# Editing a minibinder against a Bacillales SIMPL domain-containing protein

Target, a SIMPL domain-containing protein from Bacillales (possibly one domain of it): MNIWAKRLGAMMLAGGLIAGGSAAVSLLQPGAEVYAADSETQNTITVTGSGEVSVKPDVAYLSLGVETSAATAKEAQAKNAASLQKLTSLLKDTWKISTANIQTSQFYVQPNYTYNDKEGQKVTGYTAYHTLRVKYQDLDKIGQLLDAASNAGANRIDNVTFTVDNPDQYQEQVITKAMADAGVKAGIIAKASGRGLGVVVNVVQNDGGYTPIVKQGEALIAHAAADSAASTSIETGELTVKTTLTVQYAMK

Starting minibinder: SDVDFDVEYRVLPDGVEVYDEDGNLLVIVFVPDNVDEPQDVDPRLRVRYNDDDEDRFVELRLRFEFFRDEDGRLRVRIEPRVIPLPPQ

Predicted structure:
Amino acid sequence: MNIWAKRLGAMMLAGGLIAGGSAAVSLLQPGAEVYAADSETQNTITVTGSGEVSVKPDVAYLSLGVETSAATAKEAQAKNAASLQKLTSLLKDTWKISTANIQTSQFYVQPNYTYNDKEGQKVTGYTAYHTLRVKYQDLDKIGQLLDAASNAGANRIDNVTFTVDNPDQYQEQVITKAMADAGVKAGIIAKASGRGLGVVVNVVQNDGGYTPIVKQGEALIAHAAADSAASTSIETGELTVKTTLTVQYAMK
Amino acid sequence: SDVDFDVEYRVLPDGVEVYDEDGNLLVIVFVPDNVDEPQDVDPRLRVRYNDDDEDRFVELRLRFEFFRDEDGRLRVRIEPRVIPLPPQ
């Protein structure tokens, strides 16, 4: 149904529009509505192009945990608070990590159970779990930091996540690659159709930007102890920063 | 087959206590520093579940979502999820 074209035509036939309206009517129908009037403008190729770059991480997020157990929940919690205070003092005072970069991500206490065929489920104690999420940017020192945190009471390390603090710095590179990828795909389609590839007529960035893909770091960095101070490398791998574009081309 | 597991809870000034239907304490969760992110309790909660007079062991995962209501008061939503254990 062509309601849009009918509505515009009726408006443009008003008397005041005749002085410029005949030109405006002509521009509204064929010029302004080229895609609606021309089947040749419907000869397009739409593809999705992907672009990615491999980069080294520049920031780490550490999950440092304190697990404490006791006969009662209050005792387990109190032991946990004492150990956590030692850990946070180390992070703040010795490692100079700002309070904004040290946050409690989880804190809970749960019963410990044993199961016995004769007596069923029994509570044998309580364990308190406290996890800090720590942002740290000196990646060469992560092993030393983990060792120091362990000595200060962090007896649970869940994950070390390496990422890029500012993925926007790679935006031009990934967009350029995504456009090149789209051009290759669209060129192949045009040739297979017996046609040529024309100009770009529309581009939509599908992800609202970039989607950094975070690779989990290996915990093996953990214990390059003080003995390996000359060997400070961490095997973080590389990250993939990528984007996708939907690109529409004219066909010749 | 889905297995539903209902919990009861008591709100504390700084957290929430969670119980099973029989009144056994499952976990005490305290308010995190960043309330904008949902949190899962570690799935170490293995609980006995009775299904048609057969006892089973299931892994209980509790998702906690702390948020501030329109008056700025701290609230919590608890979403229990039962994960069947692998056959032994």
């Amino acid at each position: 149904m062509n309601i849009w074209a009918k509505r515009l035509g009726a408006m443009m036939l008003a008397g005041g529009l005749i002085a410029g309206g005949s030109a405006a009517v002509s521009l509204l129908q064929p010029g302004a509505e080229v895609y609606a009037a021309d089947s040749e403008t419907q000869n397009t190729i739409t593809v999705t192009g992907s672009g990615e770059v491999s980069v080294k991480p520049d920031v780490a997020y550490l999950s440092l945990g304190v697990e404490t157990s006791a006969a009662t929940a209050k005792e387990a919690q109190a032991k946990n608070a004492a150990s956590l205070q030692k850990l946070t003092s180390l992070l703040k005072d010795t490692w100079k990590i700002s309070t904004a970069n040290i946050q409690t991500s989880q804190f809970y206490v749960q019963p410990n159970y044993t199961y016995n065929d004769k007596e069923g489920q029994k509570v044998t104690g309580y364990t308190a779990y406290h996890t800090l999420r720590v942002k740290y940017q000196d990646l060469d020192k992560i092993g030393q930091l983990l060792d120091a945190a362990s000595n200060a009471g962090a007896n649970r390390i869940d994950n070390v996540t390496f990422t890029v603090d500012n993925p926007d710095q790679y935006q031009e590179q990934v967009i350029t690659k995504a456009m090149a990828d789209a051009g290759v795909k669209a060129g192949i389609i045009a040739k297979a159709s017996g046609r040529g590839l024309g100009v770009v007529v529309n581009v939509v960035q599908n992800d609202g930007g970039y989607t950094p893909i975070v690779k989990q770091g290996e915990a093996l960095i953990a214990h390059a102890a003080a003995d390996s101070a000359a060997s400070t490398s961490i095997e973080t791998g590389e990250l993939t920063v990528k984007t996708t574009l939907t690109v529409q081309y004219a066909m010749k | 087959s889905d297995v539903d597991f209902d919990v009861e809870y008591r709100v504390l000034p700084d957290g929430v206590e969670v119980y099973d239907e029989d009144g056994n304490l499952l976990v005490i969760v305290f308010v995190p520093d960043n309330v904008d992110e949902p949190q899962d309790v570690d799935p170490r909660l293995r609980v006995r579940y009775n299904d048609d007079d057969e006892d089973r062991f299931v892994e209980l995962r509790l998702r906690f979502e702390f948020f501030r209501d329109e008056d700025g008061r701290l609230r919590v939503r608890i979403e229990p999820r039962v994960i069947p254990l692998p056959p032994q």

All structures and changes in binding described here were computed, and none was measured.

## Design 1: L25K, D33E and R48Q

Together, L25K, D33E and R48Q were predicted to be deleterious. All three lay in binder loops. Leu25 had rested against the target's Pro111; lysine lost that nonpolar contact but kept a backbone hydrogen bond to the target's Tyr113. Asp33 had touched the target's Gln103 and hydrogen-bonded to its Thr104, whereas the longer glutamate made no lasting contact. Position 48 was peripheral before and after. No single edit could be blamed, and the starting design remained the parent sequence.

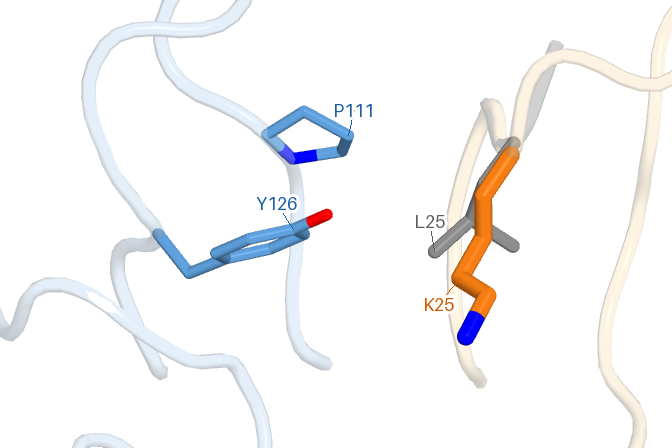
L25K beside the target's Pro111 and Tyr126, with the old side chain gray, the new one orange and target residues blue. These views use one predicted model apiece and draw its polar contacts as dashes; a bond that most other predictions lack is treated as absent in the text.

## Design 2: L12Y

L12Y was predicted to be beneficial. Neither leucine nor tyrosine at this site in the binder's first strand engaged the target, and the binder's Asp33 even lost its hold on the target's Thr104. The contacts therefore did not explain the gain, although tyrosine may have suited the strand better. L12Y entered the parent sequence.

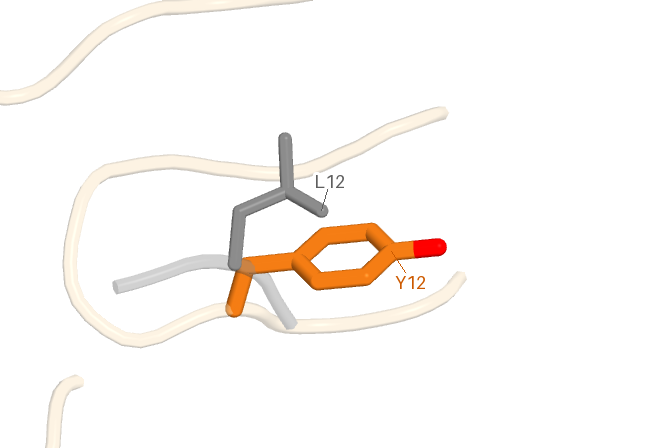
L12Y, with no target residue near enough to draw.

## Design 3: L25G, V27T and V47A

The combination of L25G, V27T and V47A was predicted to be strongly deleterious, and the binder could not be placed reliably on the target. In the parent sequence, Leu25 had met the target's Pro111, and Val27, in the third strand, had lain against the target's Tyr108 and Gln110. Val47, in the fourth strand, had made no stable contact. Removing one side chain, making another polar and shortening the third may have weakened both interface and fold. All three edits were dropped.

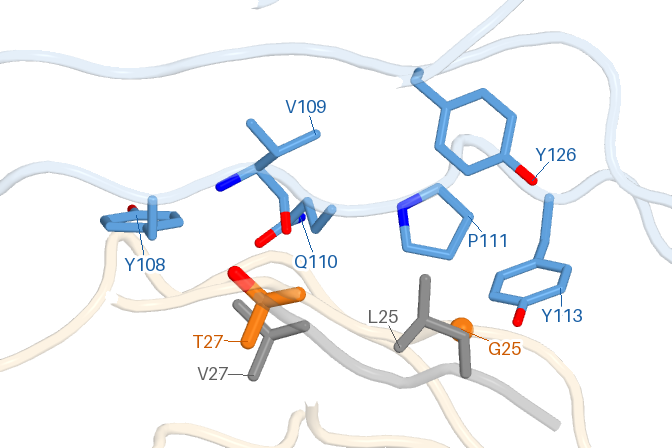
V27T and L25G laid onto the parent's pose, near the target's Tyr108, Val109, Gln110, Pro111, Tyr113 and Tyr126.

## Design 4: L25V

On its own, L25V was predicted to be deleterious. Like lysine before it, valine preserved the backbone hydrogen bond to the target's Tyr113 but lost the contact with its Pro111. Valine is hydrophobic but shorter than leucine, so reach and shape probably mattered here. Leu25 stayed.

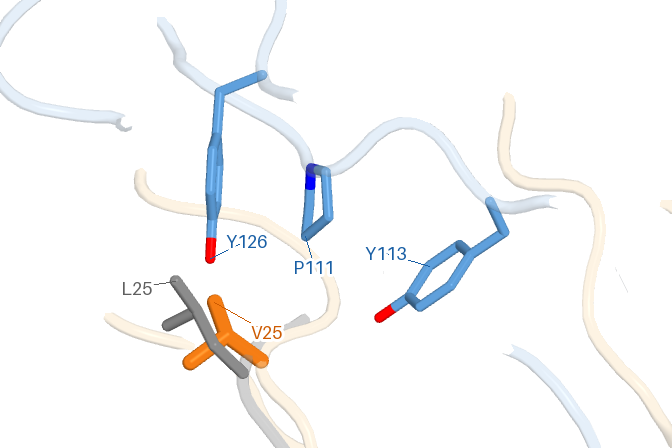
L25V beside the target's Pro111, Tyr113 and Tyr126.

## Design 5: F30S

F30S was predicted to be highly deleterious, leaving no dependable binding arrangement. From the binder's third strand, Phe30 had contacted the target's helical Gln77 and its strand residues Phe107, Tyr108 and Val109, while pairing backbone to backbone with Phe107. A small, polar serine could not cover that surface, which suggested that the ring had anchored the strand pairing. The parent sequence kept Phe30.

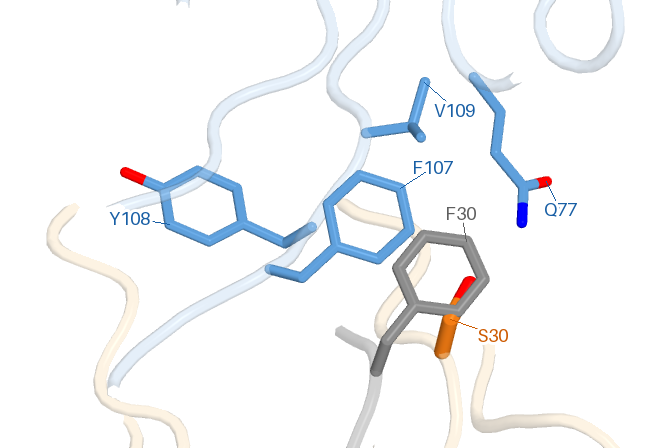
F30S with the target's Gln77, Phe107, Tyr108 and Val109.

## Design 6: R46F

The edit R46F was predicted to be deleterious. In the parent sequence, this fourth-strand arginine had no persistent target contact. With phenylalanine, the binder shifted and formed a backbone hydrogen bond to the target's Tyr115. That bond did not involve the new ring and may not have made up for the displacement. Arg46 was retained.

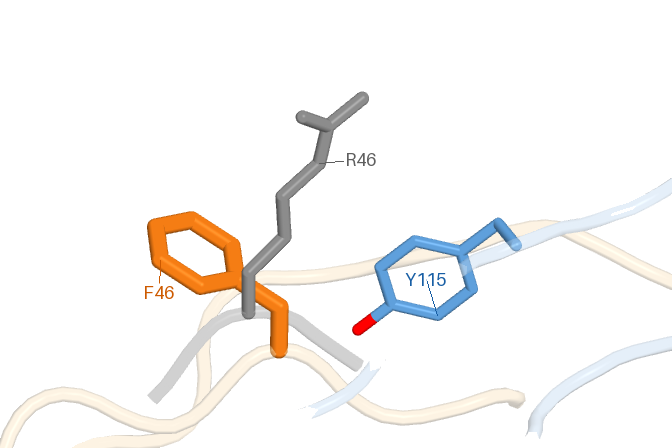
R46F near the target's Tyr115.

## Design 7: I28K

For I28K, the predicted effect was strongly deleterious. Both residues made a backbone-to-backbone hydrogen bond with the target's Val109, yet the binder adopted a different pose. Isoleucine is β-branched and favors strands, so a flexible, charged lysine may have unsettled the third strand where it paired with the target. The edit was discarded.

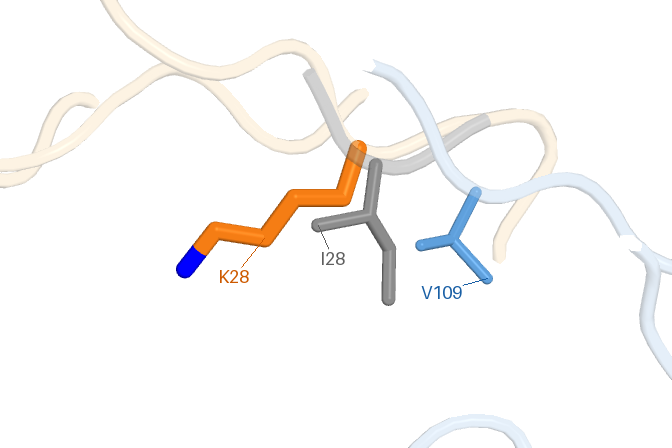
I28K next to the target's Val109.

## Design 8: V35I

V35I was predicted to be beneficial. This binder loop position had no lasting target contact with either side chain. Nearby, however, the binder's Asp33 regained its contact with the target's Thr104, including hydrogen bonds to that residue's backbone, while the binder's Phe30 lost touch with the target's Val109. The extra methylene may have helped settle the loop carrying Asp33. V35I joined L12Y in the parent sequence.

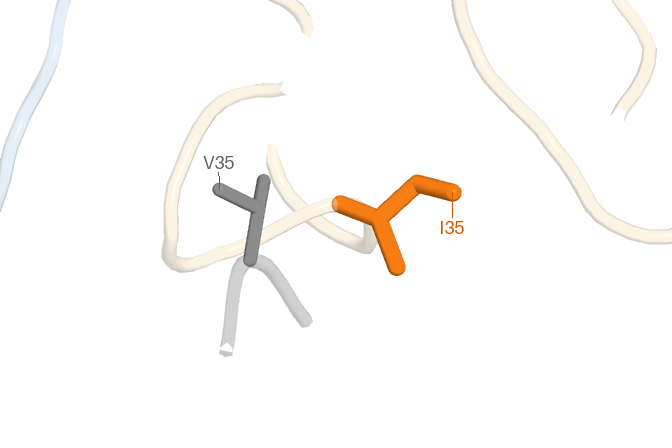
V35I, with no target residue close enough to show.

## Design 9: Y9T

Y9T was predicted to be deleterious. Position 9, in the binder's first strand, engaged the target with neither residue, so the contacts offered no explanation. The large aromatic ring may have supported the binder's own fold. Tyr9 was kept.

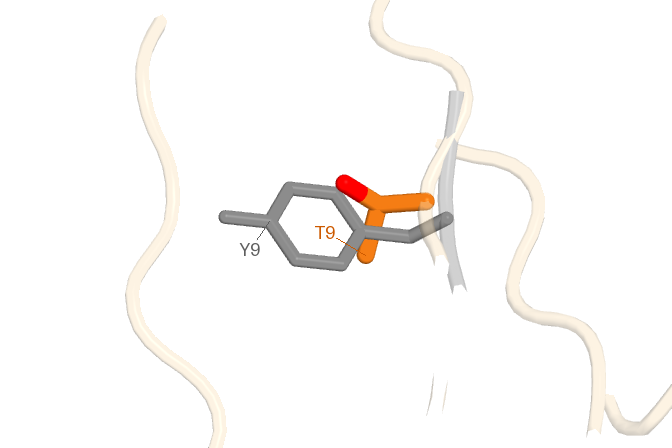
Y9T, with the old binder laid onto the new pose and no target residue in range.

## Design 10: N24E, Q39L and P43A

Made together, N24E, Q39L and P43A were predicted to be beneficial. In a binder loop, Asn24 had grazed the target's Tyr113, and glutamate made no stable contact. In the fourth strand, position 39 only brushed the target's Ser105 before and after. Pro43 had lain against the target's Tyr108, whereas alanine lightly touched its Gln110.

Elsewhere, the binder's Glu37 gained a salt bridge with the target's Arg133. The binder's Asp42 formed a backbone hydrogen bond to the target's Gln110, which the binder's Leu45 no longer contacted. Replacing proline restores a backbone NH and may have made the strand more regular, but no edit was tested alone. All three were carried forward.

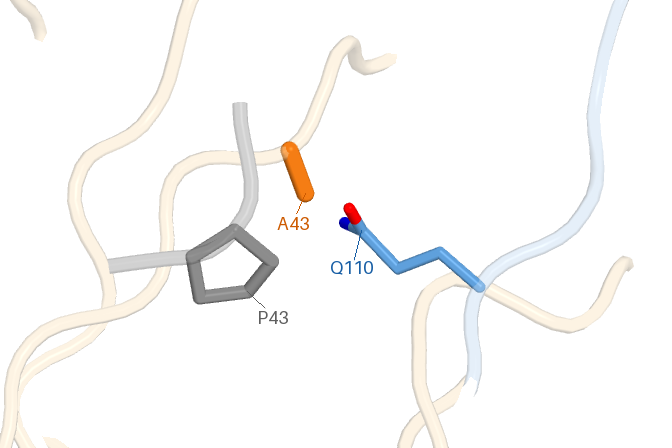
P43A near the target's Gln110, with the old binder laid onto the new pose.

## Design 11: Y9T, D42H and R44E

As a set, Y9T, D42H and R44E were predicted to be strongly deleterious. Position 9 stayed clear of the target, but the binder docked differently. His42 paired with the backbone of the target's Phe107, replacing the bond from Asp42 to the target's Gln110. Glu44 made a backbone hydrogen bond to the target's Tyr108, where Arg44 had had no lasting contact. These fourth-strand bonds probably reflected a less favorable alignment, and the parent sequence was unchanged.

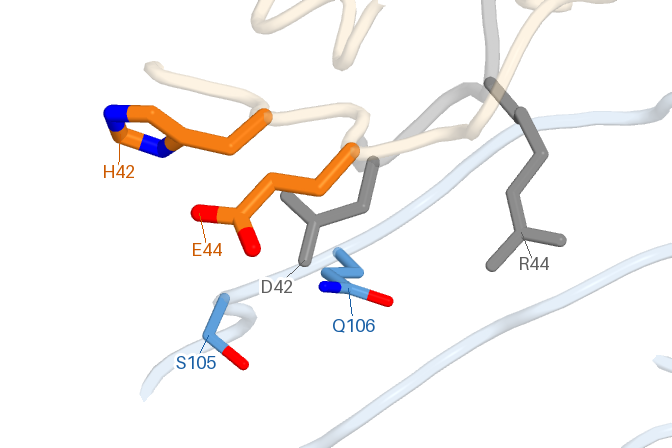
D42H and R44E near the target's Ser105 and Gln106, with the old binder laid onto the new pose.

## Design 12: R10V

R10V was predicted to be highly deleterious. Neither residue at this first-strand site engaged the target, but the binder moved, and its Asp33 lost the target's Gln103 and the hydrogen bonds to Thr104. Gains from the binder's Leu25, Phe30 and Asp42 to the target's Pro111, Val109 and Gln106, respectively, did not compensate. Arginine may have stabilized this acidic binder through internal charge pairing, and it was retained.

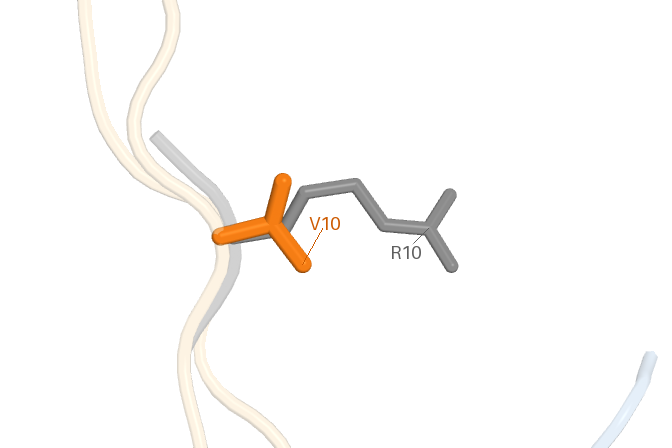
R10V, with the old binder laid onto the new pose and no target residue nearby.

## Design 13: R44E

Alone, R44E was predicted to be strongly deleterious. Arginine had made no persistent target contact, and glutamate merely grazed the target's Tyr108 in a different pose. Reversing the charge in an already acidic binder may have disturbed the fourth strand. The edit was not kept.

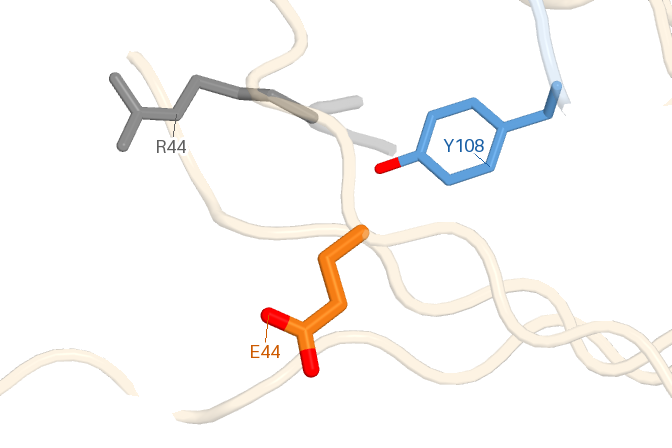
R44E near the target's Tyr108, with the old binder laid onto the new pose.

## Design 14: D42H

By itself, D42H was predicted to be highly deleterious. The backbone hydrogen bond to the target's Gln110 gave way to glancing contacts with its Ser105, Gln106 and Tyr108. As the binder shifted, its Phe30 lost both side-chain contact and backbone pairing with the target's Phe107, and its Asp33 left the target's Gln103. The binder's Asp14 formed a salt bridge with the target's Lys74, which Phe30 also reached, and the binder's Leu25 regained the target's Pro111. These gains apparently could not replace the central pairing, so Asp42 stayed.

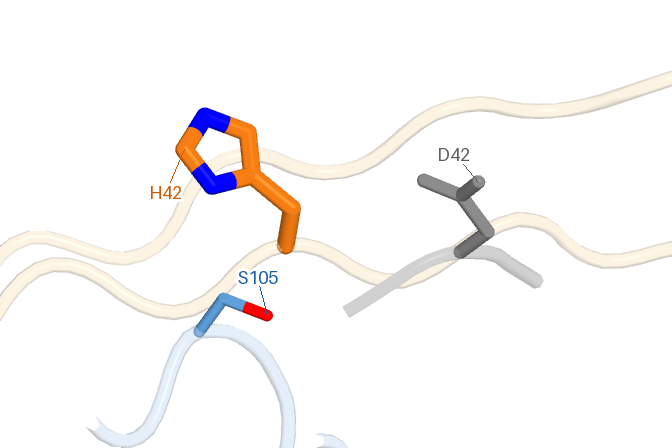
D42H near the target's Ser105, with the old binder laid onto the new pose.

## Design 15: Y9T

On the current parent sequence, Y9T was predicted to be strongly deleterious, more so than in design 9. Position 9 again made no stable target contact, but the binder took a different pose, consistent with an indirect structural role for tyrosine. The edit was dropped. Each edit of design 11 had thus incurred a large predicted penalty alone.

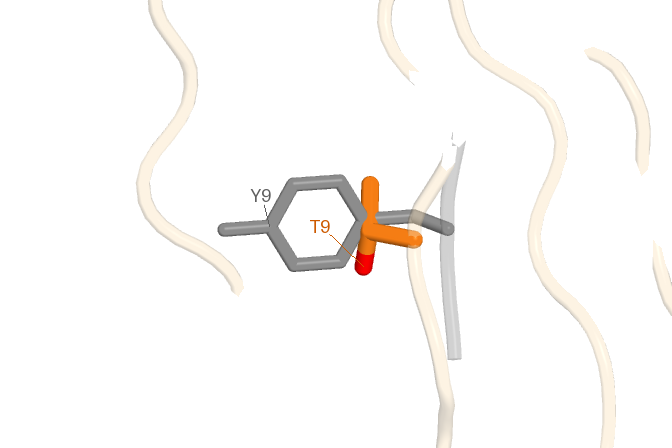
Y9T, with the old binder laid onto the new pose and no target residue near enough to draw.

## The best design and what the target favors

Design 10 was the best overall, carrying L12Y, N24E, V35I, Q39L and P43A. It was predicted to bind far better than the starting design, with a confidently modelled interface.

Final sequence: SDVDFDVEYRVYPDGVEVYDEDGELLVIVFVPDNIDEPLDVDARLRVRYNDDDEDRFVELRLRFEFFRDEDGRLRVRIEPRVIPLPPQ

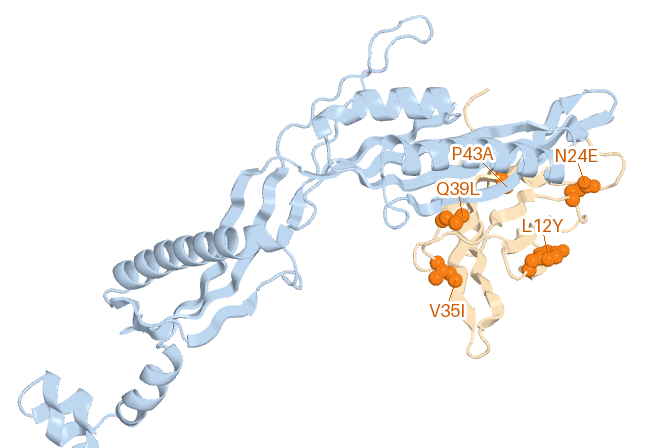
The final complex, with the target pale blue, the binder pale orange and side chains that differ from the start as orange spheres.

The predictions favored a binder strand paired with the target's strand, through the backbones of binder Ile28 and Phe30 and target Val109 and Phe107. They preferred a strand-forming hydrophobic residue at binder position 28 and a large aromatic at 30, covering the target's Gln77 and Phe107. The binder's Val27, Val29 and Val41 supplied compact nonpolar contacts with the target's Tyr108, though none was varied alone.

Around this core, the best model had binder Asp33 bonded to the backbone of target Thr104, an acidic side chain at binder position 37 facing target Arg133, and binder Phe57 against target Gln121. The backbones of binder Leu25 and Asp42 bonded to target Tyr113 and Gln110. Leucine was preferred at 25, although its contact with target Pro111 did not persist, and aspartate at 42.

The predictions disfavored shrinking the binder's Phe30, placing lysine at 28, and gaining peripheral contacts at the expense of the central pairing. They also favored keeping the binder's Tyr9, Arg10, Arg44 and Arg46, whose replacement was deleterious even though they had no lasting contact with the target in the parent sequence.